The starting design was a nanobody modelled against TssJ, a type VI secretion system lipoprotein from Elioraea. Residues are numbered sequentially along each chain shown, without an antibody numbering scheme.

Target: MTARREAAPGRRLVLASLGAALVAAAGQPPPPVVDLTVQIGPNVNPGVDGRPLPVAVKLYLLTAAGRFQAADVFALIEREAATLGAELIASEQIVFEPGQTRQITREADGRTRFLGAAVLFRDIDRAQWKSIAPVASTGVTRLRLTADRLESALNPA

Starting nanobody: QVQLVESGGGLVRTGGSLRLSCAASGSIYLILRMKWYRQAPGLQREWIATIRYNGSTTYASSVEGRFTGSRENEETVYLYLNNLEPEDTAVYYCEVFDGFSGKSYWGQGTQVTVSS

Structure prediction before any mutation:
């Protein structure tokens, strides 16, 4: 939240009563923000009996797309640092239940240009498990990751 | 949770062969690779083979050409031990990396004894 006016330390916390608009100080721009909706379908990640199962999702903040796009699931998950090298800024793994929708908001490093997603389906060889989307260098990038059955997609929200 | 069970060990004469298996079970997992290790009495555990989810394999030089790993399915791998010698006597362990949990798991081991 960088919209608040800061003229002196105390004033940042106190007042809008004078109607003055906050002006960002010259200097560093505010960090980009990724606002991700993860929408997991009710039939996601079917087991051997066809029953939906929980699924792990690994999210990657990246400076560039190339290494992520070239990598297989083994390289991304077990050999992450060697695989992604300097393109990797940060990663995070989260488990989702069938039918779950979550909102995930992250301030991202200013070098961030992509969000990669790996949806770790049990039947990974038959799944559309990997997706990537650009992240704007300033402001809020709104994305939606959907996953159901063995398919996933990452799109503008 | 992944549970691992090794099997197929036993007593065999020099020059003989065995097939070891490592079978995974549990409610949910994604096994990205399995490794085989062995440990002889009084020695450090030695890596001997890696079998990846796509079936590709790599081997330690001490066993290359004699041992062959294969992936049966998403739950089970085999290790074929051929031309066994007394120095191959050890407890053989499998270790897996589970992509769902992000953790590694070990089996209990299976004993291989090679007699002269």

All three binding loops met the target. In CDR1, I28 lay against target L53 and P54, L30 against L120 and I124, and L32 against V73 and I77, while R33 rested on F74 and formed a salt bridge with E78. In CDR2, R52 and Y53 also leaned on target F74, and Y53 hydrogen-bonded to D72. In CDR3, F97 covered target I77 and E78, F100 covered P54, V55, A56 and V95, and the backbone of G99 and F100 hydrogen-bonded to Q93.

All structures and outcomes here were computed, and none was tested by experiment. Each variant was compared with the baseline, the best design up to that point.

When Y29H was introduced into the starting design, predicted binding was essentially unchanged. Both rings only grazed target R122 from this CDR1 position, so histidine had little contact to replace. The baseline kept Y29.

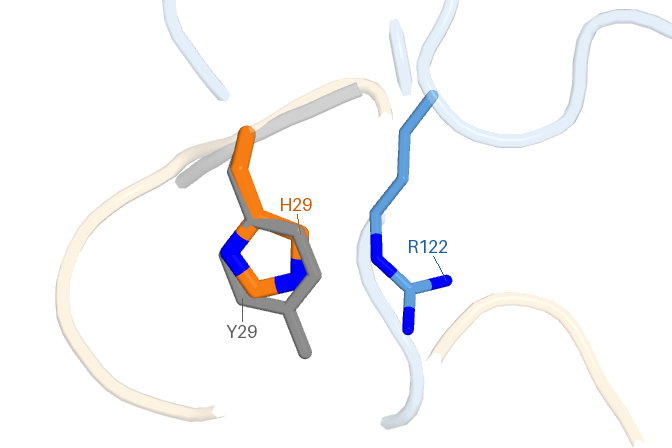
Y29H near target R122, with the old side chain in gray, the new one in orange and target residues in blue. Throughout, dashed lines are the polar contacts of just the one model drawn; a bond that most other predictions lack is treated as absent in the text.

The G102A variant was predicted to associate with the target more readily than the baseline. This CDR3 glycine had no steady contact, and alanine only brushed target Q93. So light a touch explained little, though alanine may have steadied the loop by restricting its backbone. G102A was carried forward.

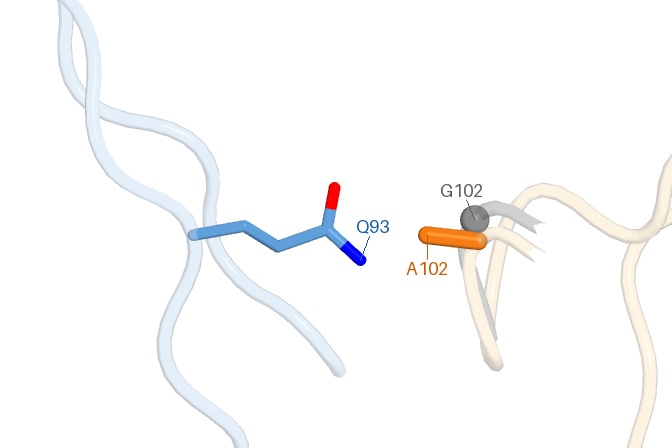
G102A beside target Q93.

R33S was scored as stabilizing for the modelled complex. Serine kept the contact with target F74 and replaced arginine's salt bridge to E78 with a hydrogen bond. Binder K35 gained a salt bridge to E78, while binder R71 lost one to target D125. The short side chain probably fitted better and let lysine supply the charge pairing. R33S joined the baseline.

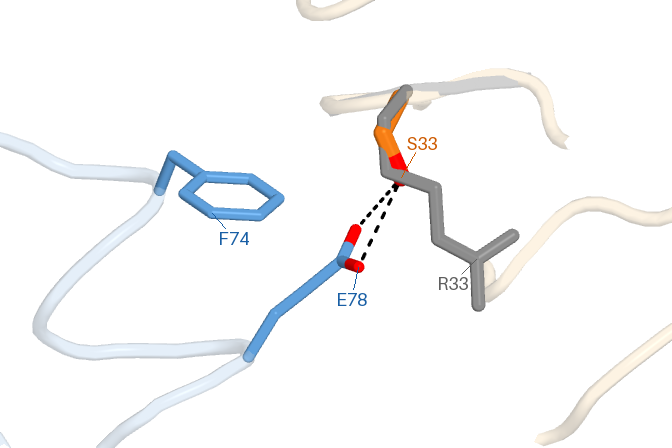
R33S with target F74 and E78.

Per the model, N54L probably left recognition of the target intact. In CDR2, asparagine had skimmed target D72, whereas leucine lay against D125. However, neighbouring Y53 lost its packing on target V73 and F74, which may have cancelled any benefit. N54 was retained.

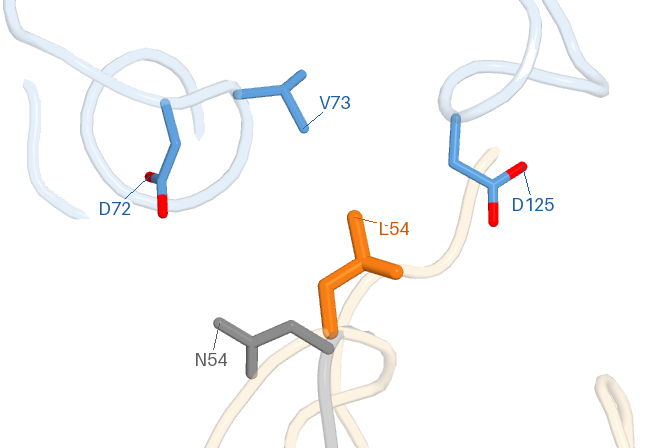
N54L with target D72, V73 and D125.

With S33Y in the baseline, predicted binding was greatly weakened. Tyrosine pressed against target F74 and E78 but lacked serine's hydrogen bond, and the pose shifted. Binder L30 reached target R122, but I28 left L53 and P54, and L32 lost a contact the baseline made with F74. The ring was apparently too bulky, and S33 stayed.

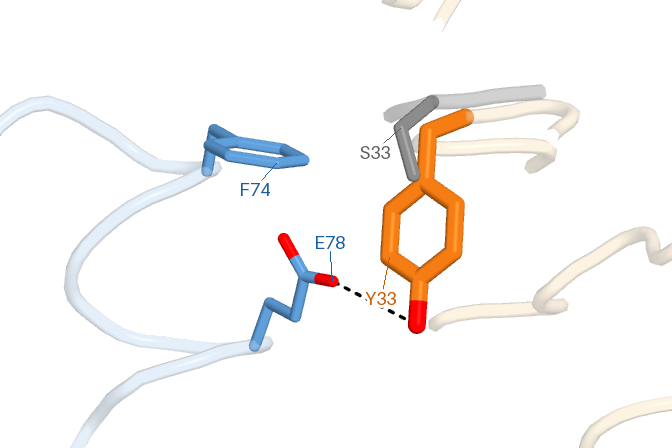
S33Y with target F74 and E78.

The Y29W variant was expected to bind less readily than the baseline. Where tyrosine had only grazed target R122, tryptophan packed against L53, P54 and R122, and binder F100 gained contact with A56. Yet I28 lost target L53 and P54, and L32 lost F74. The larger ring seemed to gain its contacts at its neighbours' expense, and it was not kept.

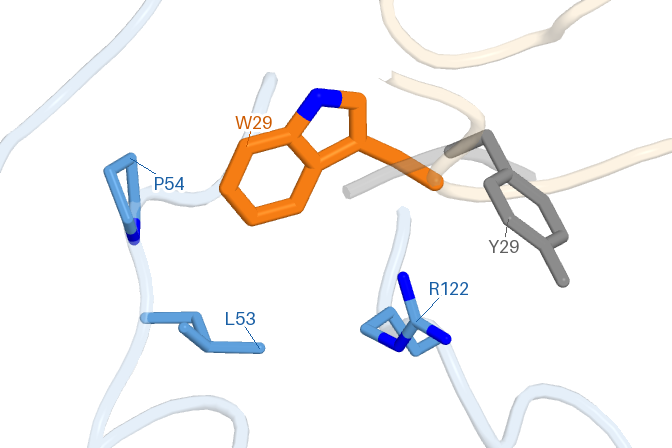
Y29W with target L53, P54 and R122.

The computed verdict on Y29D was destabilizing. Aspartate, like tyrosine, scarcely reached target R122 and formed no salt bridge. Binder I28, L32 and F100 changed contacts just as they had with tryptophan, so bulk alone could not explain both results. A medium-sized ring, tyrosine or histidine, may have helped hold CDR1 in place. Y29 remained.

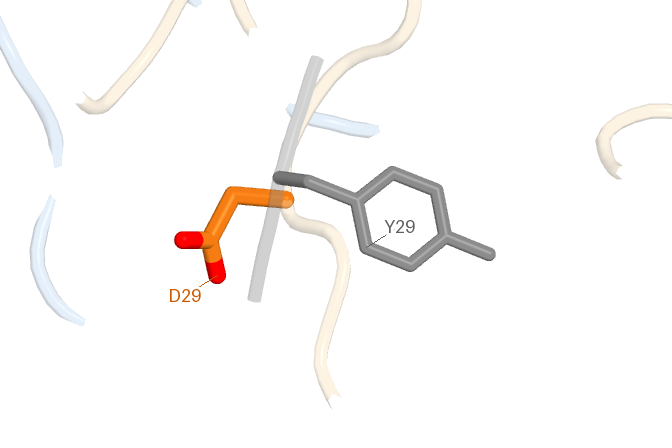
Y29D, with no target residue close enough to be drawn.

According to the model, S104V probably made no real difference to recognition. Neither serine nor valine made steady target contact from this CDR3 position, so the added hydrophobic surface had no partner. The baseline was unchanged.

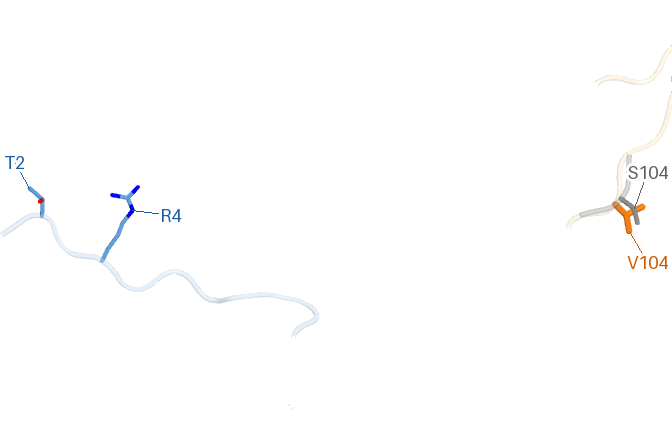
S104V with target T2 and R4.

When Y29H/T58E/G99A was introduced, predicted binding improved. Position 29 still grazed target R122, position 58 in CDR2 remained out of steady contact, and A99 preserved glycine's backbone hydrogen bond to Q93. The new contact was between binder L30 and target R122. Y29H alone had been neutral, and the gain could not be assigned to any one substitution. All three entered the baseline.

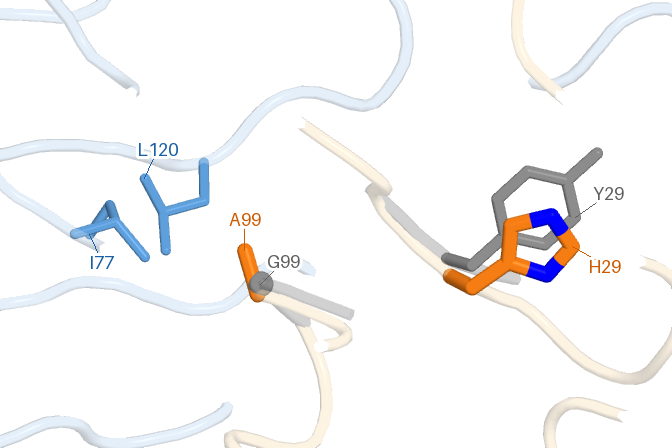
G99A and Y29H with target I77 and L120.

The L32D variant was predicted to associate far less readily than the baseline. Leucine had nestled against target V73, F74 and I77, whereas with aspartate the model could not place the nanobody reliably. Burying a charge against that hydrophobic patch would probably be costly. L32 was kept.

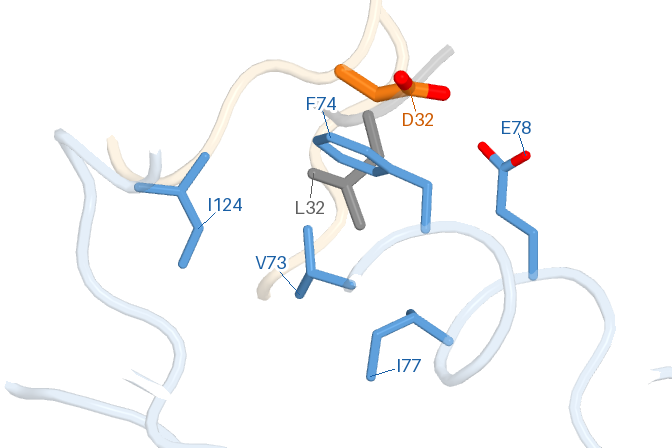
L32D with target V73, F74, I77, E78 and I124.

E58S was judged neutral for predicted binding. Neither side chain held a target contact, suggesting that glutamate's charge was not needed for the preceding triple variant's gain. E58 stayed in the baseline.

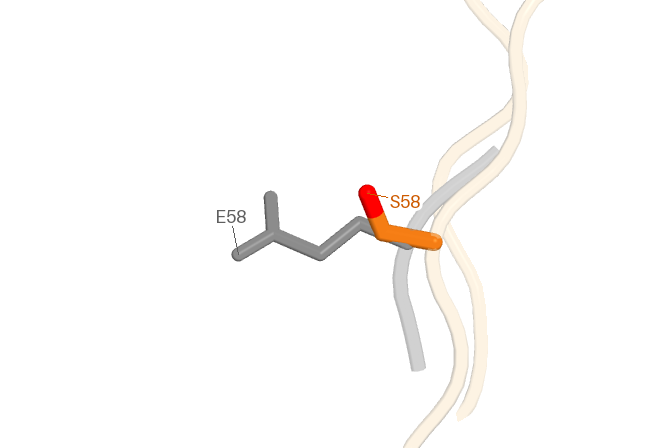
E58S, with no target residue near enough to be drawn.

Per the model, S33V probably impaired recognition severely. Valine touched target F74 and E78 but had no hydroxyl for the hydrogen bond, and binder F97 lost its packing on E78. Even a small side chain seemed unsuitable when branched and nonpolar. Serine was retained.

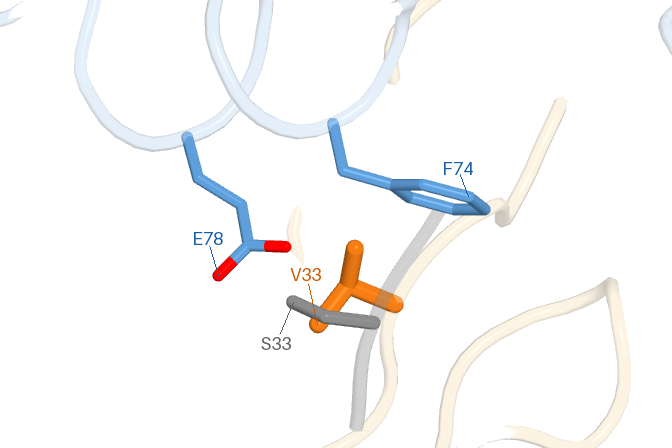
S33V with target F74 and E78.

Introducing S33D into the baseline sharply weakened predicted binding. No reliable pose emerged, so its contacts could not be read. Where serine had hydrogen-bonded to target E78, aspartate would likely have set one negative charge against another. It was discarded.

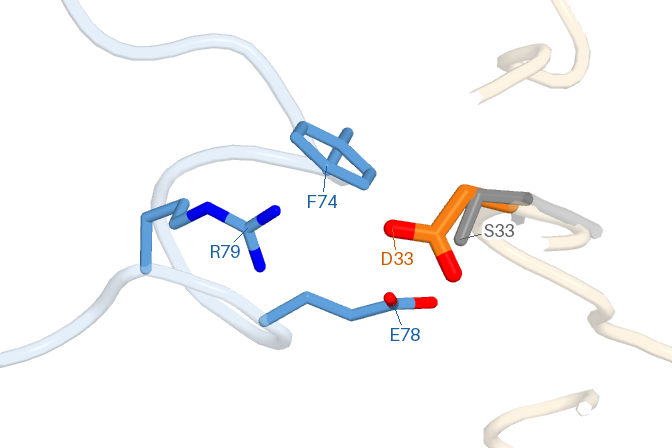
S33D laid onto the baseline's pose, with target F74, E78 and R79.

The S33M variant was expected to bind much less readily than the baseline. Methionine lay against target F74 and E78 without serine's hydrogen bond. Binder K35 gained packing on E78 and R52 a salt bridge to it, but F97 lost its hold there, and Y53 switched its hydrogen bond from target D72 to D125. The long side chain appeared to disturb its surroundings more than the new contacts could repay. S33 remained.

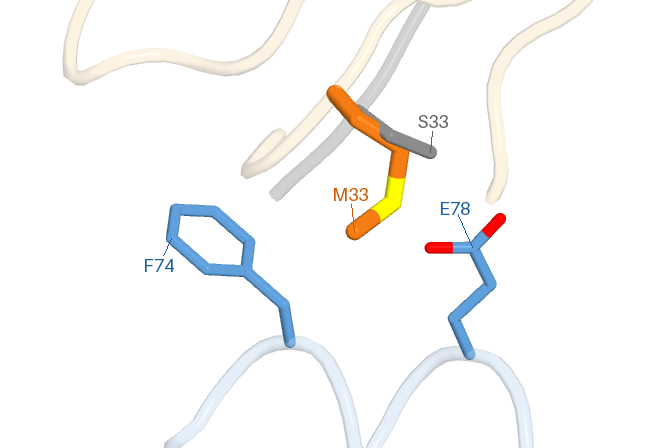
S33M with target F74 and E78.

The computed verdict on S33R/E58T/A99G was strongly destabilizing. R33 regained its salt bridge to target E78, while positions 58 and 99 kept their contact patterns. Binder I28 lost target L53, and L30 lost R122. In the framework, E75 paired with target R122, but E74 approached the like-charged D123. The result agreed with the earlier preference for serine over arginine, although three simultaneous reversions could not isolate a cause. The baseline stood.

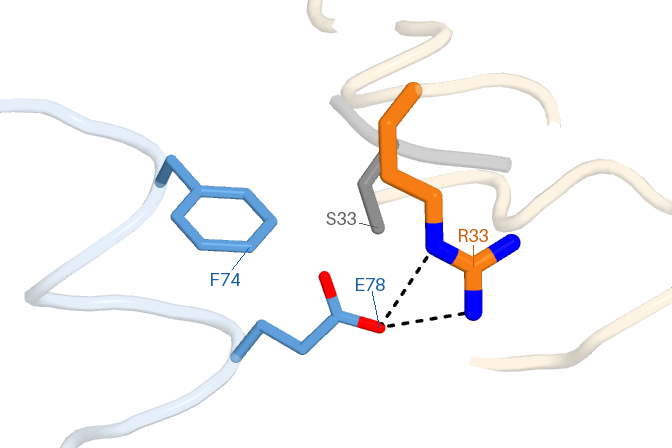
S33R with target F74 and E78.

The best design overall carried Y29H/R33S/T58E/G99A/G102A. It was predicted to bind far better than the starting nanobody, with a confidently modelled interface.

Final nanobody: QVQLVESGGGLVRTGGSLRLSCAASGSIHLILSMKWYRQAPGLQREWIATIRYNGSTEYASSVEGRFTGSRENEETVYLYLNNLEPEDTAVYYCEVFDAFSAKSYWGQGTQVTVSS

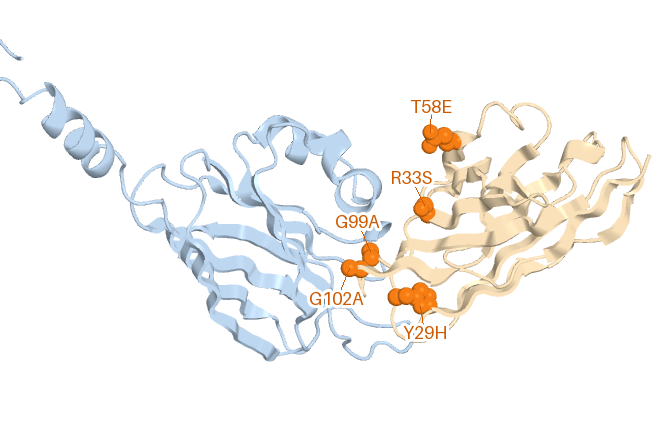
The final complex, with the target in pale blue, the binder in pale orange and side chains that differ from the start as orange spheres.

For this target, the predictions favored hydrophobic packing around a small polar residue. Binder L32 covered the helical V73, F74 and I77, supported by R52 and Y53 on F74 and F97 on I77, while Y53 also hydrogen-bonded to D72. Target E78 was best met by a hydrogen bond from S33 and a salt bridge from K35. Binder I28 and L30 covered the target loop residues L53, P54, L120 and R122. In CDR3, F100 lay on target P54, V55 and V95, and the backbone at 99 and 100 bonded to Q93. Many of these binder residues were never varied, so their importance was inferred from contacts alone.

Around that core, the predictions favored alanine over glycine at binder position 102, accepted tyrosine or histidine at 29, and were indifferent to the substitutions tried alone at 54, 58 and 104. They argued against aspartate at 32, tryptophan or aspartate at 29, and bulky, nonpolar or acidic side chains at 33. Added contacts brought no predicted benefit in the variants where they came at the cost of the packing made by I28, L32, Y53 or F97.